# Side-chain swaps in a minibinder against a Lactobacillus Cof family protein

The target was a Cof family protein from Lactobacillus, with the sequence: MSKIKLIAIDIDGTLVNSKKEITPAVKEAFLAARERGIQIVICTGRPLSGAQCYLDELGLNCQDNEYVVSFNGAVVESTNGQVIFKQGLKYEDYIDLEVIARKLNLYFHSVSLDRIYTANRDLGHYTIYNSRVVKLEVSYRTQEEMRHIPIIKCMYIDDPDYLDSKITSPLF

The starting minibinder had the sequence: GAFDSDDFAPLLYRIIEIADRGEPSPEFERRLRRFRDPDLFRALAALLAPVRAARGESDPSPEPDLIAVIGPNGDVYLLTFR

Predicted structure:
């Protein structure tokens, strides 16, 4: 008889209510699942740092045998930071994306496991806002300086209407 | 959205019942969806070995392992791994 080994749960619109809070009823259900030996795994588009407050609240923080799926599945790591699986970008792919950002005059940043990087001379407020949400510091790095930095994802980050106008251009 | 965490707790308890009984209720089957996220599927598959090791399960079971995934709108997926 097949048994459920693991329950994977997304944060937004599922784990938390509209106030971004985990209710006592959800916490109690988590305990019940754990008492039956079911592993609970949080799934998020964020880096681990951006989910840390929820892990702390659920008692899952800093453990060898508790896990997070971060970056929408590109990274799996224990909550104490041991990487189980990682699929990052090749440097050549980063170059192609960064060149497009320069050609289209888009704010652009890259995200590693523990830092945001940008070659933009001005940080634009969307990068600053994202840094606060995911709790990662931002470093200036030239394109060449990124050669040996393991990049998990890259983002074009700007006003939504501006992005839409540029993304539909002939260069895409 | 259509779900908040109050609605989510009853869904968790239903999944726990399936783990205890070994089969889903008719209500739970109506919530099952076709899983379409290959990146997440691969990530969850990578968790099975360390989870089995932590539980002391050195030999593979003759029955497949199941992972329940609860998506952002309360959609439920049941993934089967060998």
């Amino acid at each position: 008889m097949s048994k459920i080994k693991l329950i994977a749960i997304d944060i937004d619109g599922t784990l938390v209510n509209s106030k971004k809070e985990i209710t006592p009823a959800v916490k109690e259900a988590f305990l019940a699942a754990r008492e039956r030996g079911i592993q609970i795994v949080i799934c998020t588009g964020r880096p681990l740092s951006g989910a840390q407050c929820y892990l702390d609240e659920l008692g899952l923080n800093c453990q060898d045998n508790e896990y997070v799926v971060s970056f929408n599945g590109a990274v799996v790591e224990s909550t104490n930071g041991q990487v189980i699986f990682k699929q990052g970008l090749k440097y050549e792919d980063y170059i192609d994306l960064e060149v497009i950002a320069r050609k289209l005059n888009l704010y652009f940043h890259s995200v590693s496991l523990d830092r945001i990087y940008t070659a933009n001379r001005d940080l634009g407020h969307y990068t600053i806002y994202n840094s606060r949400v995911v709790k990662l510091e931002v470093s200036y790095r030239t394109q060449e300086e990124m050669r040996h930095i393991p990049i998990i994802k890259c983002m074009y980050i700007d006003d939504p209407d501006y992005l839409d106008s540029k993304i539909t251009s002939p260069l895409f | 959205g259509a779900f908040d965490s109050d609605d989510f707790a009853p869904l968790l308890y239903r999944i726990i019942e399936i783990a205890d009984r070994g089969e889903p209720s008719p209500e739970f089957e109506r919530r099952l969806r076709r899983f379409r996220d290959p990146d997440l599927f691969r990530a969850l598959a990578a968790l099975l070995a360390p989870v089995r090791a932590a539980r002391g399960e050195s030999d593979p079971s003759p029955e497949p392992d199941l992972i329940a995934v609860i998506g952002p709108n309360g959609d439920v997926y049941l993934l089967t791994f060998r």

Every structure and binding effect described here was predicted by computation, and none was measured.

1. The binder swap D39E was predicted to leave binding about the same as in the starting design, the initial reference (the best design so far). In helix 3, aspartate and glutamate alike only grazed target N72 and G73, so the longer acid added no contact. Elsewhere, binder E63 lost its contacts with target M1 and S2. The swap was not kept.

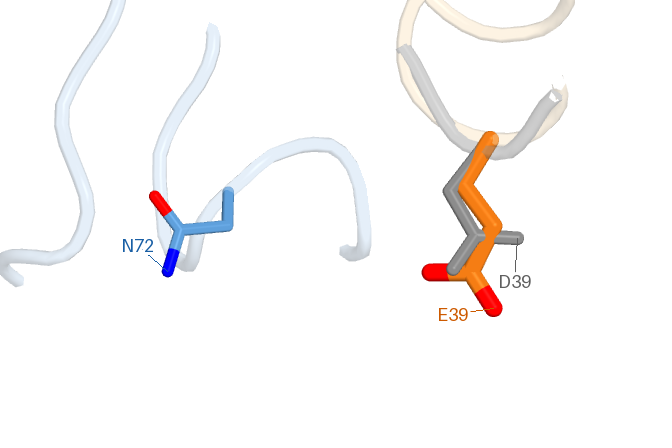
D39E beside target N72, with the old side chain in gray, the new one in orange and the target in blue. Dashes in these pictures mark polar contacts in a single prediction; the discussion ignores those that don't recur across predictions.

2. V51S scored below the reference and was dropped. Binder V51, in helix 3, had rested against target Q39, whereas the serine variant could not be placed reliably on the target. A small polar side chain probably gave up useful packing, although no dependable structure was available to confirm this.

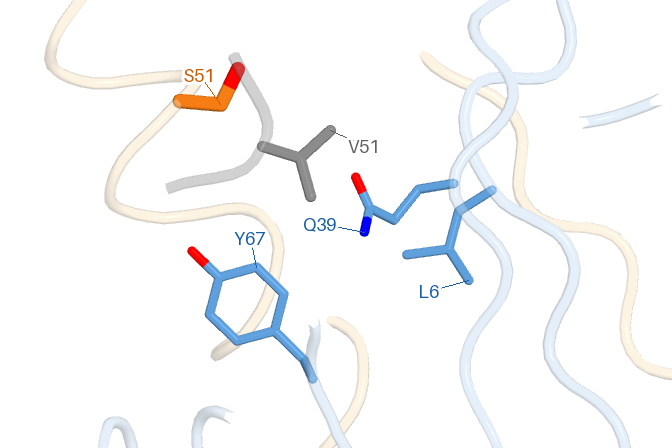
V51S, with the variant laid onto the earlier design's pose, near target L6, Q39 and Y67.

3. The predicted effect of R21E was neutral, and arginine stayed. This helix 1 residue had only brushed target M1, and glutamate found no lasting partner. Binder E63 also lost its hydrogen bonds to the backbone of target M1 and S2. Tolerance of a charge reversal suggested that position 21 contributed little.

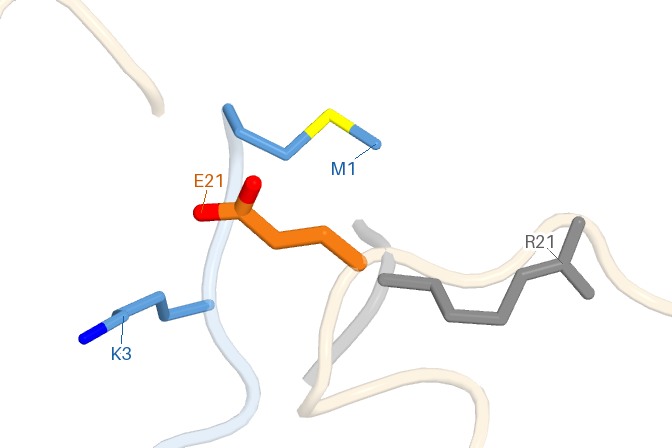
R21E with target M1 and K3.

4. I16E scored level with the reference and was not adopted. In helix 1, isoleucine had packed against target A32, A33 and R36. Glutamate instead lay against target R36 and I38, forming a salt bridge with R36 and a hydrogen bond to S2. Contacts near the binder's N-terminus also shifted, with binder A9 leaving target A25 and V26. The new polar interactions may have roughly repaid the lost packing.

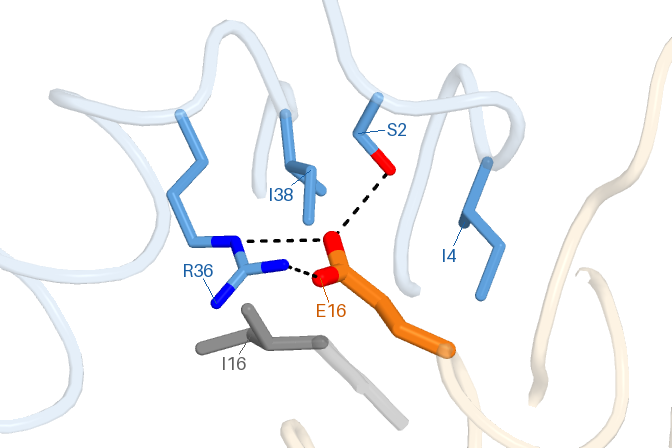
I16E, with the old binder laid onto the new pose, among target S2, I4, R36 and I38.

5. A19W was expected neither to help nor to hurt. Alanine in helix 1 had touched target I4, and tryptophan extended that contact to target K3, R36 and I38. There was apparently room for a large ring, but covering more surface brought no predicted benefit, and alanine was retained.

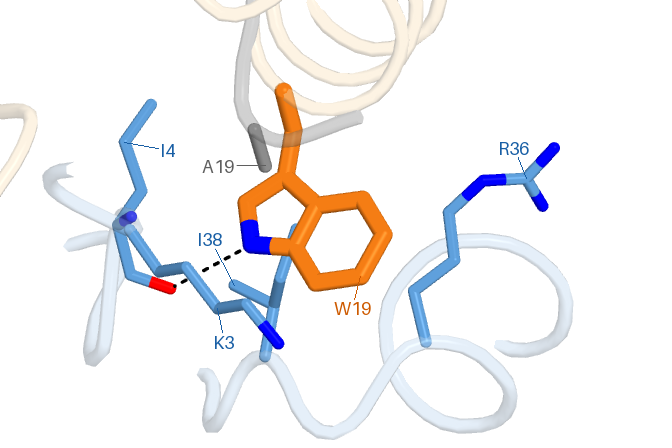
A19W with target K3, I4, R36 and I38.

6. The L44F variant was predicted to bind about as well as the reference, which stayed in place. From helix 3, phenylalanine kept leucine's contact with target A8 and also reached target C43 and V69. Binder L40 and A46 gained packing, while binder A43 lost its contact with target V69. This hydrophobic patch seemed to accept either side chain.

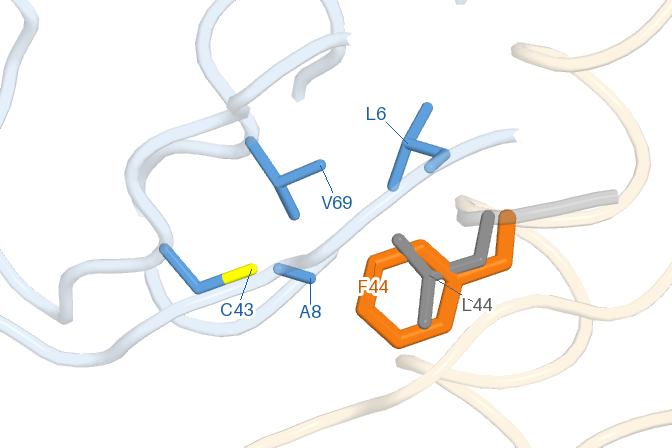
L44F with target L6, A8, C43 and V69.

7. V69M made no appreciable difference to predicted binding and was set aside. Both side chains, on the binder's strand 1, lay against target A8. The longer methionine found no new partner, and binder A43, L44 and I70 lost some packing, apparently at little cost.

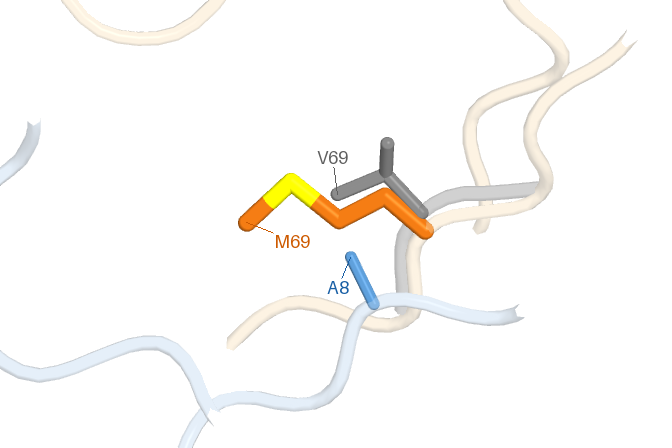
Binder V69M beside target A8.

8. F8L was predicted to boost binding, and the variant became the reference. Phenylalanine in helix 1 had contacted target T14, while leucine reached both T14 and V26. Nearby, binder F3 gained packing on target T14, and binder S5 met target V16 and hydrogen-bonded to the backbone of target L15. The smaller, branched side chain may have let this end of the helix settle more closely.

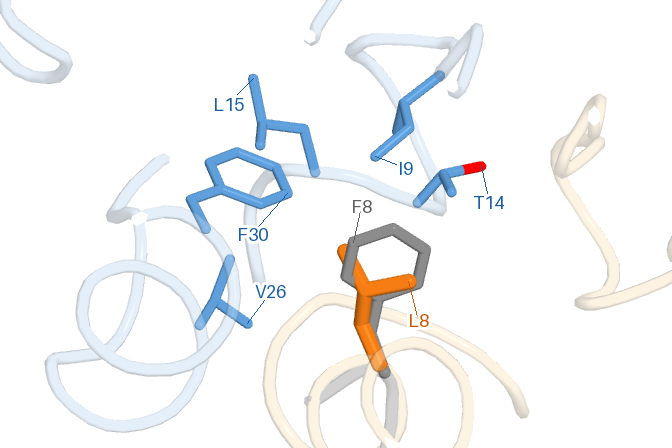
F8L among target I9, T14, L15, V26 and F30.

9. The predicted effect of Y13R was negative, so tyrosine stayed. Both residues packed from helix 1 against target A29, but binder I18 lost contact with target I4, and binder E63 lost its hydrogen bond to target M1. An aromatic ring may suit this surface better than a flexible, charged chain, though the local contacts did not explain the decline.

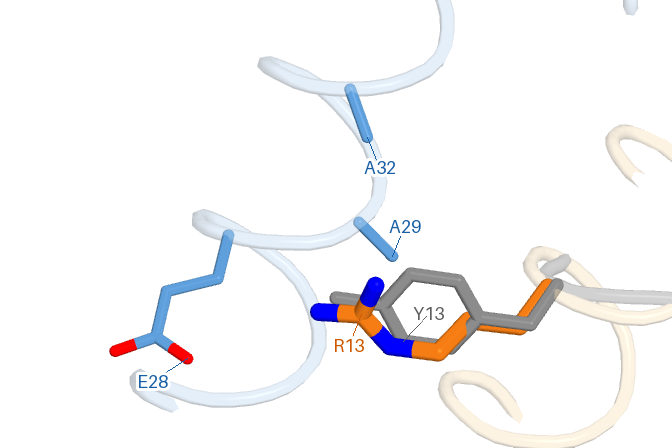
Y13R with target E28, A29 and A32.

10. L8A/A43L/P72V scored far below the reference and was rejected. Binder L8 had packed against target T14 and V26, and binder A43, in helix 3, against target V69 and G73. Binder P72, in strand 1, had only skimmed target D10, G13 and T14. The variant yielded no trustworthy bound structure. Lost packing at position 8 and crowding at position 43 were both plausible, but the trial could not assign the blame.

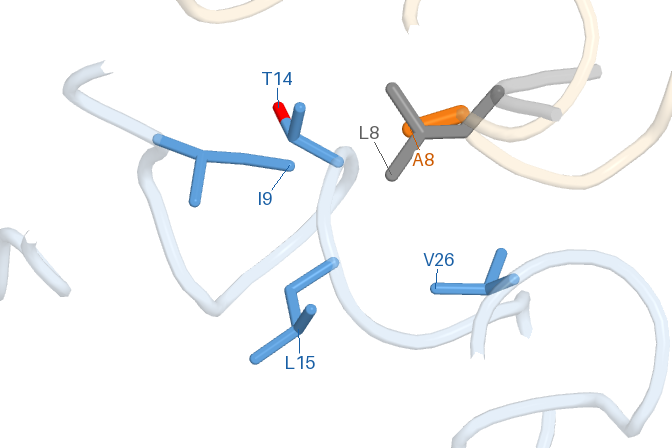
L8A with target I9, T14, L15 and V26.

11. P50V was expected to help and was carried into the reference. Valine preserved proline's contact with target Y67 and added target I84. Binder R55 gained a hydrogen bond to target Q39, while binder L44 lost contact with target A8. The benefit may have come from broader hydrophobic packing, or from restoring a backbone amide hydrogen to helix 3.

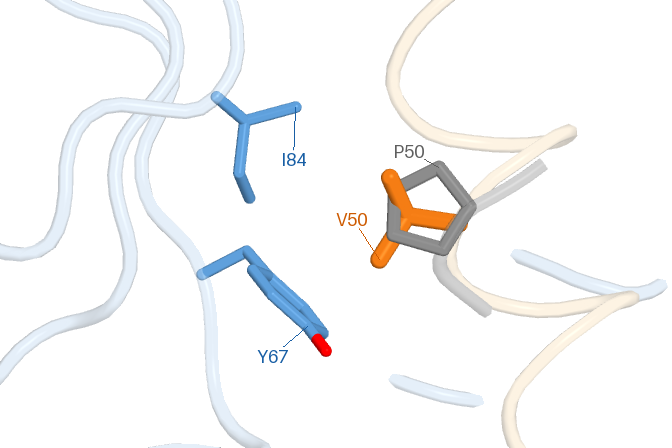
P50V with target Y67 and I84.

12. E57L was predicted to diminish binding sharply and was discarded. Glutamate in this binder loop had formed a salt bridge with target K5, whereas leucine made no stable contact, and packing shifted elsewhere along the helices. The charge pair was probably important, perhaps because it also offset the repulsion between target K5 and the nearby binder R55.

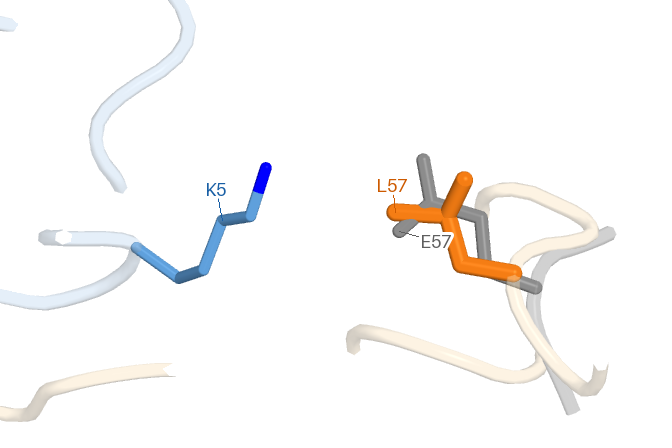
E57L beside target K5.

13. The S5Y/A9T/L12F variant was predicted to bind far worse, and none of these helix 1 swaps was kept. Binder S5 had hydrogen-bonded to target T14, L15 and T23 and packed against V16 and N17, whereas tyrosine scarcely reached N17. Threonine at position 9 kept target A25 but lost V26. Phenylalanine at position 12 kept target I7 and A29 but exchanged F30 for I9. Together the larger residues may have unseated the helix, although their separate effects were unresolved.

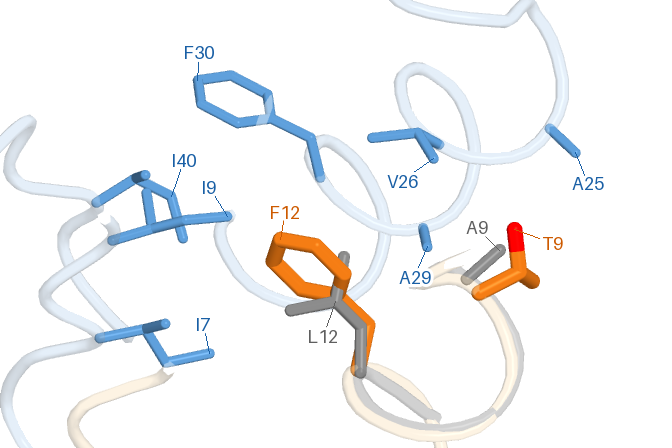
L12F and A9T among target I7, I9, A25, V26, A29 and F30.

14. S5A scored about the same as the reference, and serine remained. Alanine still packed against target V16 and N17 but lacked the hydrogen bonds to target T14, L15 and T23. Those bonds therefore seemed dispensable, making their loss alone an unlikely explanation for the preceding trial.

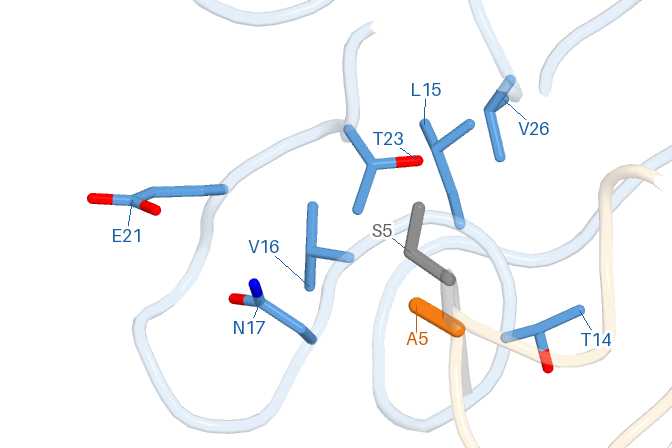
S5A with target T14, L15, V16, N17 and T23.

15. P24I/D39E/P72K scored above the reference, and all three swaps were carried forward. Binder position 24, in a loop, had no persistent target contact before or after, and position 39 stayed at the fringe, near target G73. At position 72, lysine replaced proline's glancing contacts with a salt bridge to target D10. That pairing was a plausible explanation, especially as D39E alone had been neutral earlier, but P72K was never tested by itself.

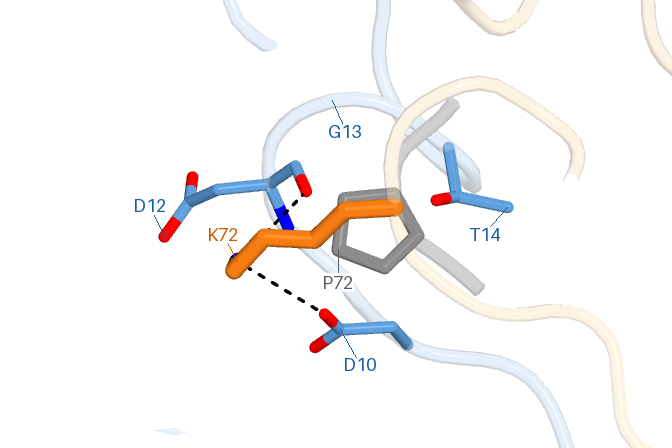
P72K with target D10, D12, G13 and T14.

16. A43I was expected to hurt greatly and was not retained. Alanine had sat against target G73, whereas isoleucine only brushed target N72 and G73. Helix 3 contacts were rearranged, with binder A46 meeting target V69 and G73 and binder L47 losing target L6. A bulky residue probably could not fit where the helix approached so closely, a reading also consistent with the variant containing A43L.

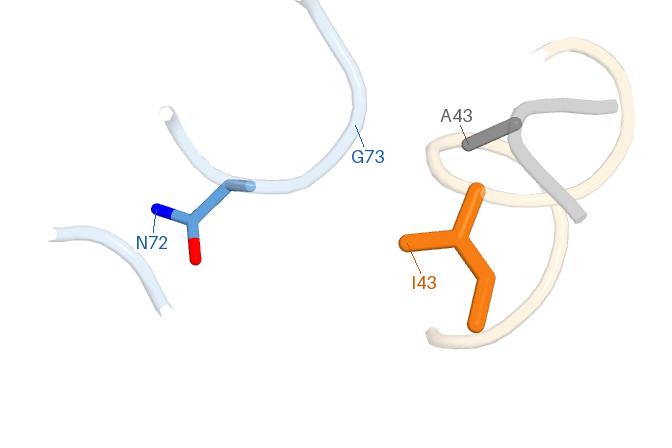
A43I, with the old binder laid onto the new pose, beside target N72 and G73.

17. F3W left predicted binding essentially unchanged, and the reference stood. In the binder's N-terminal loop, tryptophan traded phenylalanine's packing on target T14 for a hydrogen bond to the backbone of target G13. Binder D4 lost contact with target N17, and binder S5 lost hydrogen bonds to target T14 and L15, again suggesting an adaptable segment.

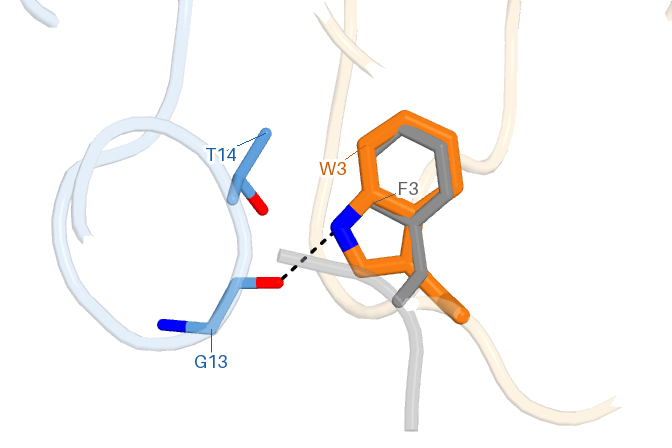
F3W with target G13 and T14.

18. For E39H, the predicted effect was negligible, and glutamate was kept. It had lightly touched target G73 and A74, while histidine made similarly faint contact with target G73 and Q87. Binder I70 regained packing on target I7. The similar results for aspartate, glutamate and histidine implied that position 39 was peripheral.

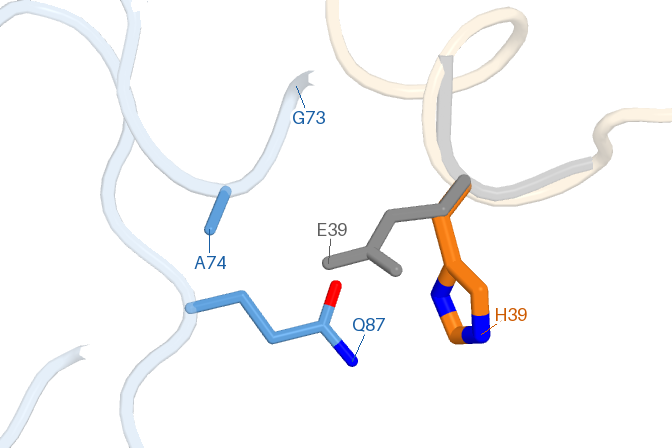
E39H with target G73, A74 and Q87.

The best design overall was the reference established in trial 15, which carried F8L/P24I/D39E/P50V/P72K. It was predicted to bind far better than the start, and its interface was modelled with confidence.

Its sequence was: GAFDSDDLAPLLYRIIEIADRGEISPEFERRLRRFRDPELFRALAALLAVVRAARGESDPSPEPDLIAVIGKNGDVYLLTFR

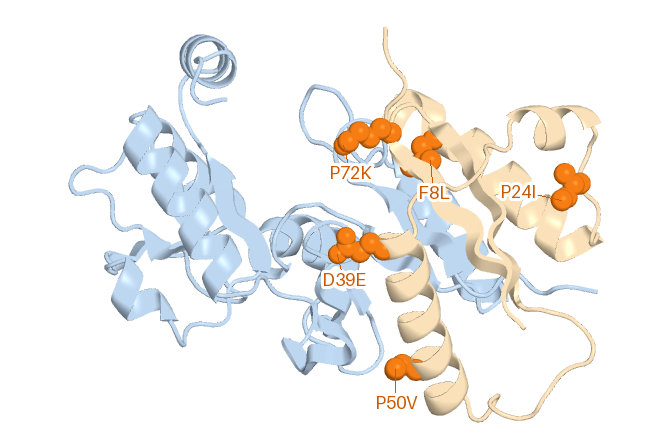
The whole final complex, with the target in pale blue, the binder in pale orange and the side chains that differ from the start as orange spheres.

Against this target, the predictions favored a paired strand supported by two largely hydrophobic helical faces. Binder L66, A68 and I70 formed backbone hydrogen bonds along the target from K3 to D10, although no trial varied them. On helix 1, the predictions preferred leucine to phenylalanine at position 8 and tyrosine to arginine at 13, while binder A9 and L12 covered target A25, V26, A29 and F30. On helix 3, they favored a small alanine at 43, against target G73, and valines at 50 and 51, near target Y67, alongside the untested binder L47.

Around this core, the predictions favored complementary charges: an acid at binder position 57 for target K5 and, less certainly, a lysine at 72 for target D10. The changes to avoid were bulk at 43, a small polar residue at 51, removal of the acid at 57, and joint enlargement of positions 5, 9 and 12. Binder positions 3, 16, 19, 21, 39, 44 and 69 tolerated the single swaps tried, but even those that added contacts brought no predicted gain.